# Antibody Fv substitutions against a Phenylobacterium ArsR family regulator

The target was an ArsR family transcriptional regulator from Phenylobacterium, possibly a single domain of it.

Target sequence: MQQILSDERRLAILRCLWKSPGHCANEEVLGKYLRQVALYGGCDATRSALDHLDRVGAVHTRMHLSLMVAELTRRGADAAEGCTELEGVPKVGADCPY

Starting Fv, numbered sequentially along each chain: VH: EVQLVESGGGLVQPGGSLRLSCAASGFTFGLIEMHWVRQAPGKGLEWVASIWDLFDNTYYADSVKGRFTISADTSKNTAYLQMNSLRAEDTAVYYCAREAPLLLRGSLRGFDYWGQGTLVTVSS VL: DIQMTQSPSSLSASVGDRVTITCRASQSIRSYLAWYQQKPGKAPKLLIYSASRLQSGVPSRFSGSRSGTDFTLTISSLQPEDFATYYCQQIYYRFNQWTFGQGTKVEIK

All structures and binding outcomes here came from computational prediction, and none was measured.

## Round 1: light S31N/Y93W

Light Ser31, in CDR-L1, had no steady contact with the target. Light Tyr93, in CDR-L3, lay against target Trp18 and Lys19 and hydrogen-bonded to Trp18. With both replaced, computed binding went up, and the variant became the template.

Light Trp93 gave up that hydrogen bond but kept the packing and reached target His23, while light Asn31 and Arg30 both met target Pro97. The larger side chains probably covered more surface, though neither substitution was tested alone.

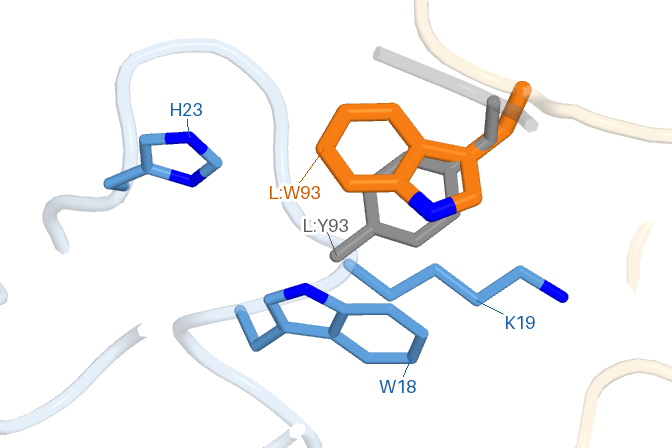
Light Y93W with target Trp18, Lys19 and His23; close-ups show the old side chain in gray, the new one in orange and target residues in blue. The close-ups each come from a single predicted structure, whose polar contacts are dashed; the discussion ignores those that don't recur across predictions.

## Round 2: light R30F

Light Arg30 formed a salt bridge with target Glu81, rested on target Pro97 and Tyr98, and hydrogen-bonded to Tyr98. The phenylalanine variant ranked far lower, and the template was kept.

No reliable pose was predicted. A phenyl ring offers neither charge nor hydrogen-bond donors, which suggested that the polar end of arginine mattered here.

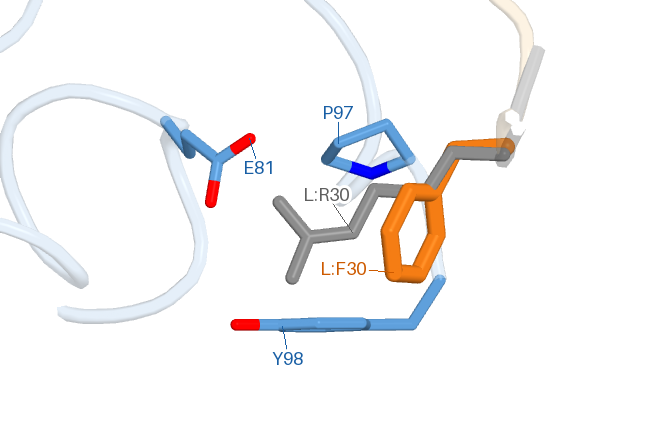
Light R30F, laid onto the template's pose, with target Glu81, Pro97 and Tyr98.

## Round 3: heavy F29S/G30V/L103K

Heavy Phe29 and Gly30, in CDR-H1, only grazed target Gln36, and heavy Leu103, in CDR-H3, hydrogen-bonded through its backbone to target Arg15. Computed binding fell sharply, so the substitutions were dropped.

The model could not place this variant with confidence. Phenylalanine at heavy 29 usually supports CDR-H1 from within, and the new lysine may have repelled target Arg15, but these effects could not be separated.

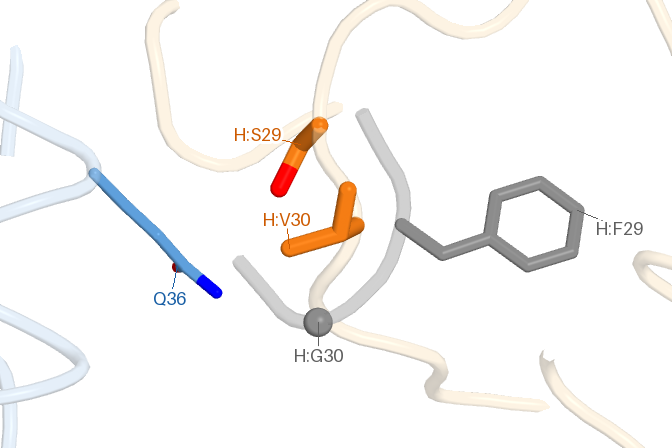
Heavy F29S and G30V with target Gln36.

## Round 4: heavy L108I

Heavy Leu108, in CDR-H3, sat against target Trp18 and Lys19. Its isomer isoleucine ranked higher and entered the template.

Heavy Ile108 touched the same residues, so its own contacts did not explain the gain. Nearby, light Arg94 gained a hydrogen bond to the backbone of target Trp18 and met target His23, which light Trp93 released. Heavy Trp52 lost target Ser20, and heavy Leu102 lost target Trp18. The β-branched side chain may have resettled the neighboring loops.

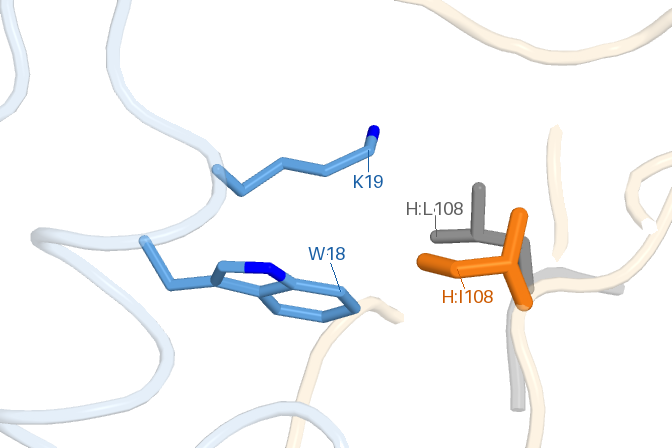
Heavy L108I with target Trp18 and Lys19.

## Round 5: heavy R105G

Heavy Arg105, in CDR-H3, paired with target Glu8, leaned on target Leu11 and made backbone hydrogen bonds with target Gly93 and Ala94. With glycine there, computed binding went down, and arginine stayed.

Heavy Gly105 merely brushed target Leu11 and Gly93. Heavy Leu104 picked up target Glu8 but lost its backbone bond to target Arg15, and light Asn31 and Tyr32 also lost contacts. Removing the side chain probably cost loop order as well as the salt bridge.

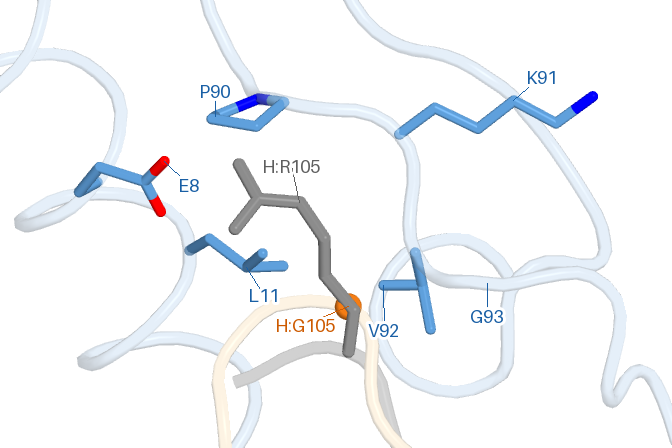
Heavy R105G with target Glu8, Leu11, Pro90, Lys91, Val92 and Gly93.

## Round 6: heavy N57A/L102I/L103P

Heavy Asn57, in CDR-H2, contacted target Pro21. Heavy Leu102 lay against target Arg15 and Lys19, and heavy Leu103 by now hardly reached Arg15. This combination ranked far higher and became the template.

Heavy Pro103 restored the backbone hydrogen bond to target Arg15, and heavy Ile102 kept only target Lys19. Heavy Ala57 drew back from target Pro21, while heavy Trp52 gained both that residue and target Ser20. Heavy Gly106 formed a backbone bond with target Val92 as heavy Arg105 lost its bond to target Ala94. Proline and isoleucine may have stiffened CDR-H3 in a suitable shape, but the gain belonged to the set as a whole.

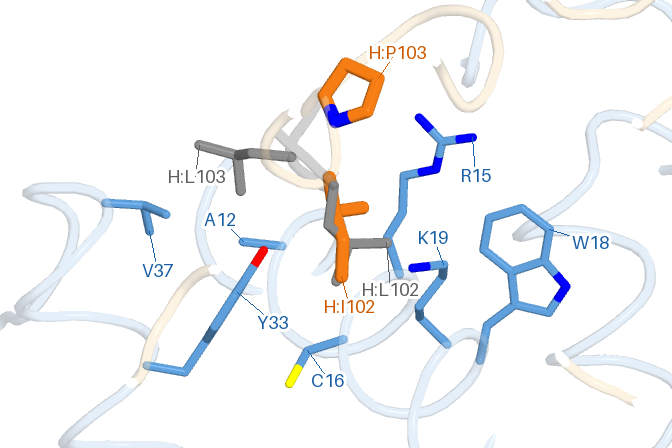
Heavy L102I and L103P with target Ala12, Arg15, Cys16, Trp18, Lys19, Tyr33 and Val37.

## Round 7: heavy L104F

Heavy Leu104 nestled against helical target residues Glu8, Leu11 and Ala12, with its backbone bonded to target Arg15. Phenylalanine sent computed binding far down and was not kept.

The prediction yielded no trustworthy pose. Both side chains are hydrophobic, so the likely problem was fitting a broad, rigid ring against the helix.

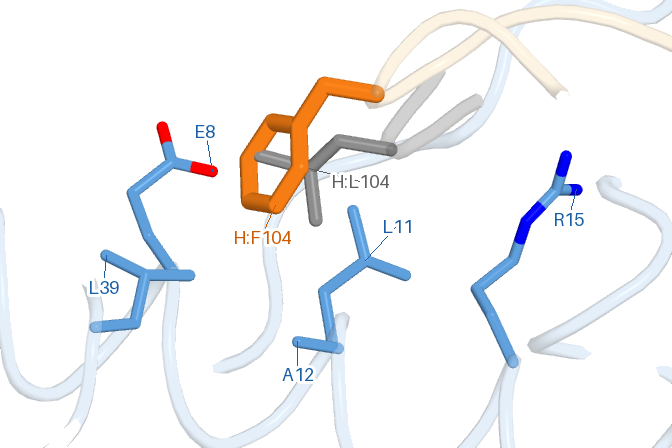
Heavy L104F with target Glu8, Leu11, Ala12, Arg15 and Leu39.

## Round 8: heavy L31M/L104D, light R30E

Heavy Leu31 touched target Gln36, heavy Leu104 covered the patch from target Glu8 to Ala12, and light Arg30 paired with target Glu81. The variant ranked far below the template and was set aside.

Its placement was again uncertain. In the template's pose, the new carboxylates would have faced target Glu8 and Glu81, making repulsion plausible, although no single substitution could be blamed.

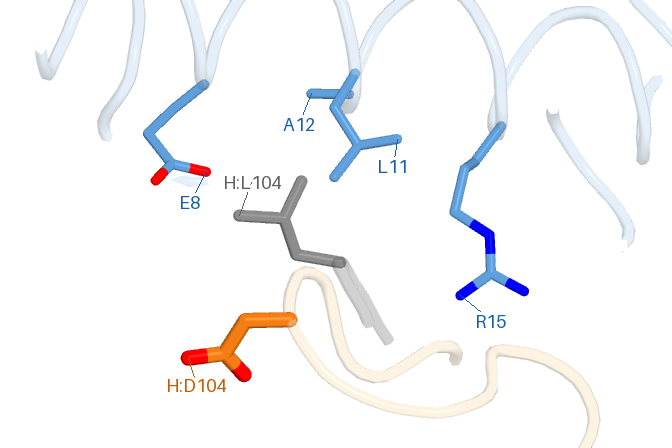
Heavy L104D, laid onto the template's pose, with target Glu8, Leu11, Ala12 and Arg15.

## Round 9: heavy P103E/L104H, light N31F

Heavy Pro103 and Leu104 both held target Arg15 through their backbones, with the leucine also against target Glu8, Leu11 and Ala12. Light Asn31 rested on target Pro97. Computed binding dropped steeply, leaving the template unchanged.

Heavy His104 hydrogen-bonded to target Glu8 and reached target Leu39, but left Leu11 and Ala12. Neither it nor heavy Glu103 bonded to target Arg15, and light Phe31 only skimmed target Asp95 to Pro97. Heavy Arg105 and Gly106 lost target Val92, suggesting that CDR-H3 had slipped from its seat.

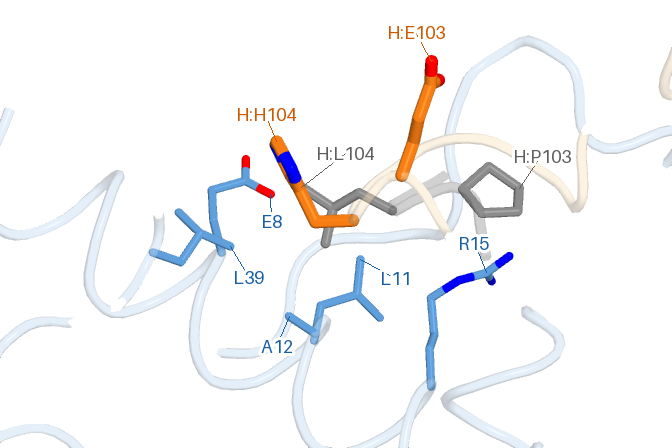
Heavy P103E and L104H with target Glu8, Leu11, Ala12, Arg15 and Leu39.

## Round 10: heavy G30H/I102L, light R30F

Heavy Gly30 had marginal contact with target Gln36, heavy Ile102 lay against target Lys19, and light Arg30 engaged target Glu81, Pro97 and Tyr98. The result ranked much lower and was not carried forward.

The pose shifted. Heavy His30 grazed target Lys32 and heavy Leu102 regained target Arg15, but light Phe30 kept only target Pro97, and CDR-H3 lost target Val92. Light R30F had caused a large drop alone in round 2, making it the leading suspect.

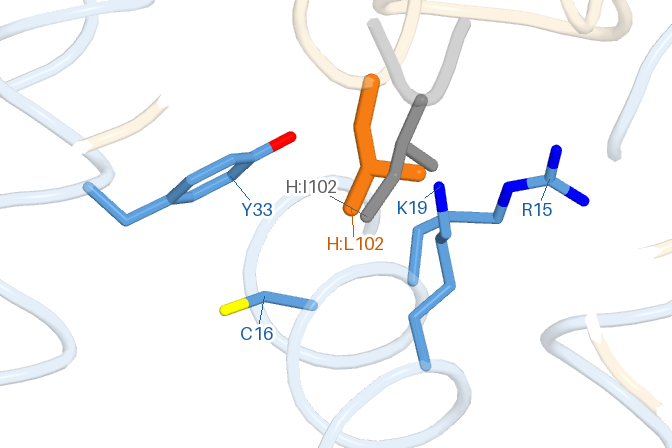
Heavy I102L with target Arg15, Cys16, Lys19 and Tyr33.

## Round 11: heavy P103E/L104S

These substitutions replaced heavy Pro103, backbone-bonded to target Arg15, and heavy Leu104, which shared that partner and covered target Glu8, Leu11 and Ala12. Computed binding went down, and the template stood.

Heavy Glu103 kept the backbone bond. Heavy Ser104 hydrogen-bonded to target Glu8 and still touched Leu11, but lost Ala12 and Arg15, while heavy Arg105 came away from target Leu11 and Val92. The drop was milder than in round 9, perhaps because serine fitted more easily than a ring, though that round also changed the light chain.

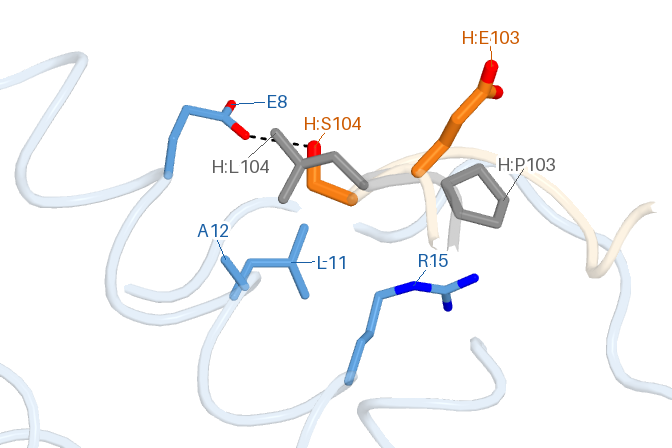
Heavy P103E and L104S with target Glu8, Leu11, Ala12 and Arg15.

## Round 12: light Y32K

Light Tyr32, in CDR-L1, hydrogen-bonded to target Glu81 and lay against target Pro97. Lysine ranked far lower and was discarded.

Despite the acidic residues nearby, light Lys32 formed no salt bridge and only brushed target Asp95. CDR-H3 also lost its contacts with target Lys91 and Val92. The tyrosine ring probably positioned its hydroxyl and supported the interface in a way a flexible cation could not.

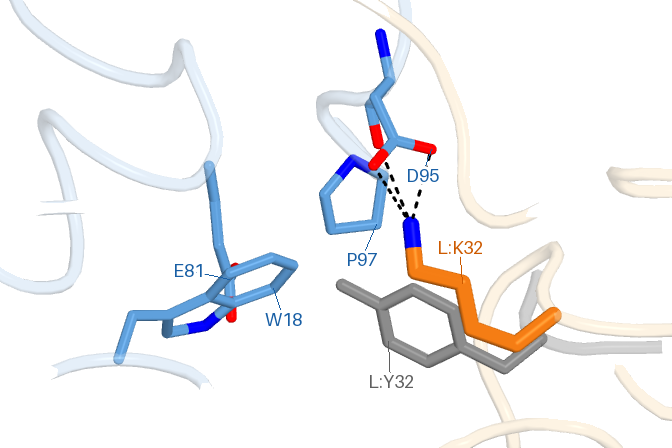
Light Y32K with target Trp18, Glu81, Asp95 and Pro97.

## Round 13: heavy L31I/P103T, light R53K

Heavy Leu31 contacted target Gln36, heavy Pro103 bonded to target Arg15, and light Arg53, in CDR-L2, formed a salt bridge with target Asp95. Together the substitutions lowered computed binding, and none was retained.

Heavy Ile31 and Thr103 preserved their predecessors' contacts, but the shorter light Lys53 scarcely reached target Asp95. Heavy Leu104 and Arg105 both left target Leu11. The missing salt bridge, a looser loop without proline, or both could have accounted for the decline.

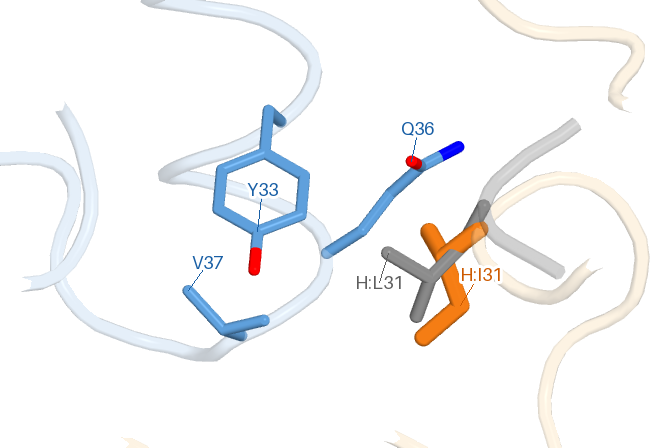
Heavy L31I with target Tyr33, Gln36 and Val37.

## Round 14: heavy F55V

Heavy Phe55, in CDR-H2, spanned target Cys16, Ser20, Pro21 and Val29. With valine, the design ranked far lower, so phenylalanine remained.

Heavy Val55 reached only target Pro21. Heavy Trp52 lost target Ser20 and Pro21, and heavy Leu54 lost target Val29. Valine was apparently too small to fill this largely nonpolar site and hold its neighbors in place.

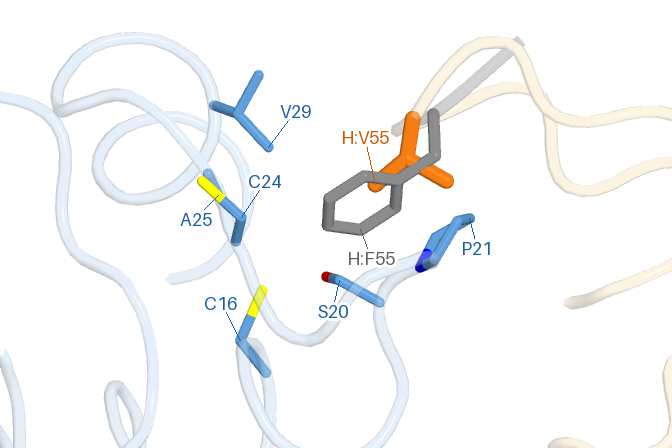
Heavy F55V with target Cys16, Ser20, Pro21, Cys24, Ala25 and Val29.

## Round 15: heavy G106M

Heavy Gly106 used its backbone to hydrogen-bond with both target Arg15 and Val92. Methionine brought a large fall in computed binding and was rejected.

Heavy Met106 kept only the bond to target Arg15. Heavy Leu104 and Arg105 moved off target Leu11 toward target Leu39 and Pro90, respectively, and the arginine lost its bond to target Lys91. This stretch probably needed glycine's small size or backbone freedom.

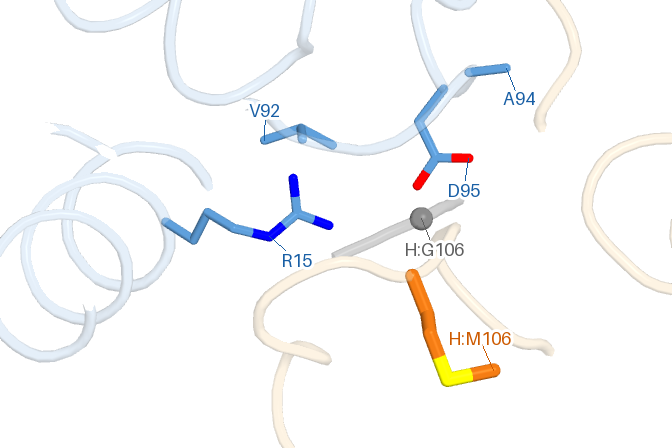
Heavy G106M with target Arg15, Val92, Ala94 and Asp95.

## Round 16: heavy L31F/E33D/R105L

Heavy Leu31 touched target Gln36, and heavy Glu33 formed a salt bridge with target Lys19. Heavy Arg105 paired with target Glu8, lay against target Leu11 and Val92, and bonded to the backbone of target Lys91. The variant ranked far lower, and the template held.

No dependable pose emerged. Leucine could not have paired with target Glu8, and aspartate may have been too short for target Lys19, but the individual costs remained unknown.

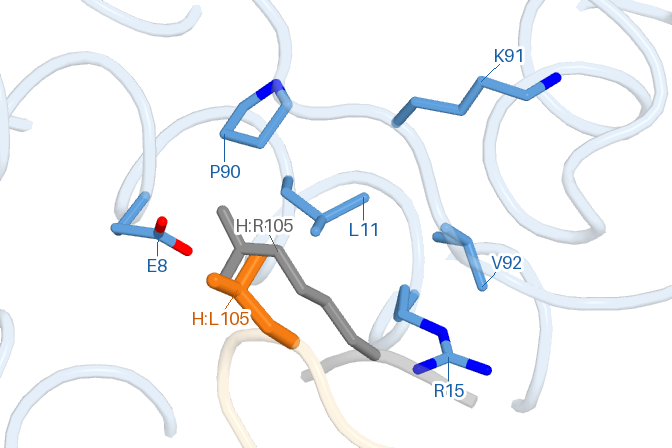
Heavy R105L with target Glu8, Leu11, Arg15, Pro90, Lys91 and Val92.

## The final design

The best design was the round 6 template, carrying heavy N57A/L102I/L103P/L108I and light S31N/Y93W. It ranked far higher than the start and had a confidently predicted interface.

Final sequence: VH: EVQLVESGGGLVQPGGSLRLSCAASGFTFGLIEMHWVRQAPGKGLEWVASIWDLFDATYYADSVKGRFTISADTSKNTAYLQMNSLRAEDTAVYYCAREAPIPLRGSIRGFDYWGQGTLVTVSS VL: DIQMTQSPSSLSASVGDRVTITCRASQSIRNYLAWYQQKPGKAPKLLIYSASRLQSGVPSRFSGSRSGTDFTLTISSLQPEDFATYYCQQIYWRFNQWTFGQGTKVEIK

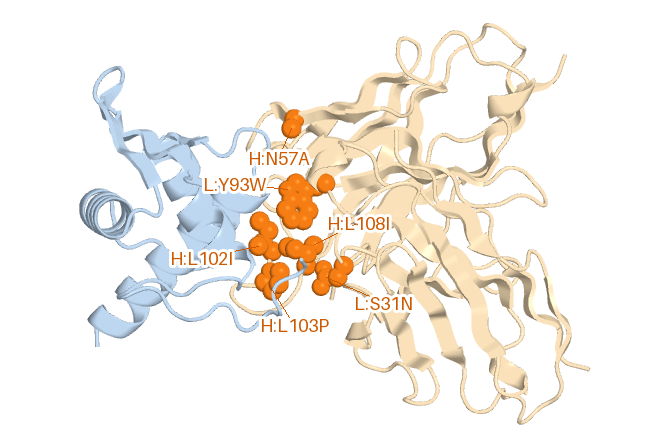
The whole final complex, with the target in pale blue, the binder in pale orange and side chains that differ from the start as orange spheres.

## What the predictions favored

The predictions favored a CDR-H3 whose backbone held target Arg15 through heavy Pro103, Leu104 and Gly106. Heavy 104 suited leucine against target Leu11 and Ala12, since every variant with a ring or a polar residue there ranked lower. Heavy 105 suited arginine facing target Glu8, and heavy 106 suited glycine beside target Val92.

Around target Trp18 and Lys19, the preferred design placed hydrophobic heavy Trp52, Ile102 and Ile108 and light Trp93, with heavy Glu33 and Glu99 balancing the lysine's charge. Heavy 55 favored a large aromatic side chain between target Cys16, Pro21 and Val29. On the light chain, the model preferred Arg30 and Tyr32 at target Glu81 and Pro97 and, less certainly, Arg53 at target Asp95.

Computed binding rose with mostly modest substitutions beside these anchors. The predictions argued against removing the arginines, adding bulk at heavy 104 or 106, shrinking heavy Phe55, or trading light Tyr32 for a positive charge.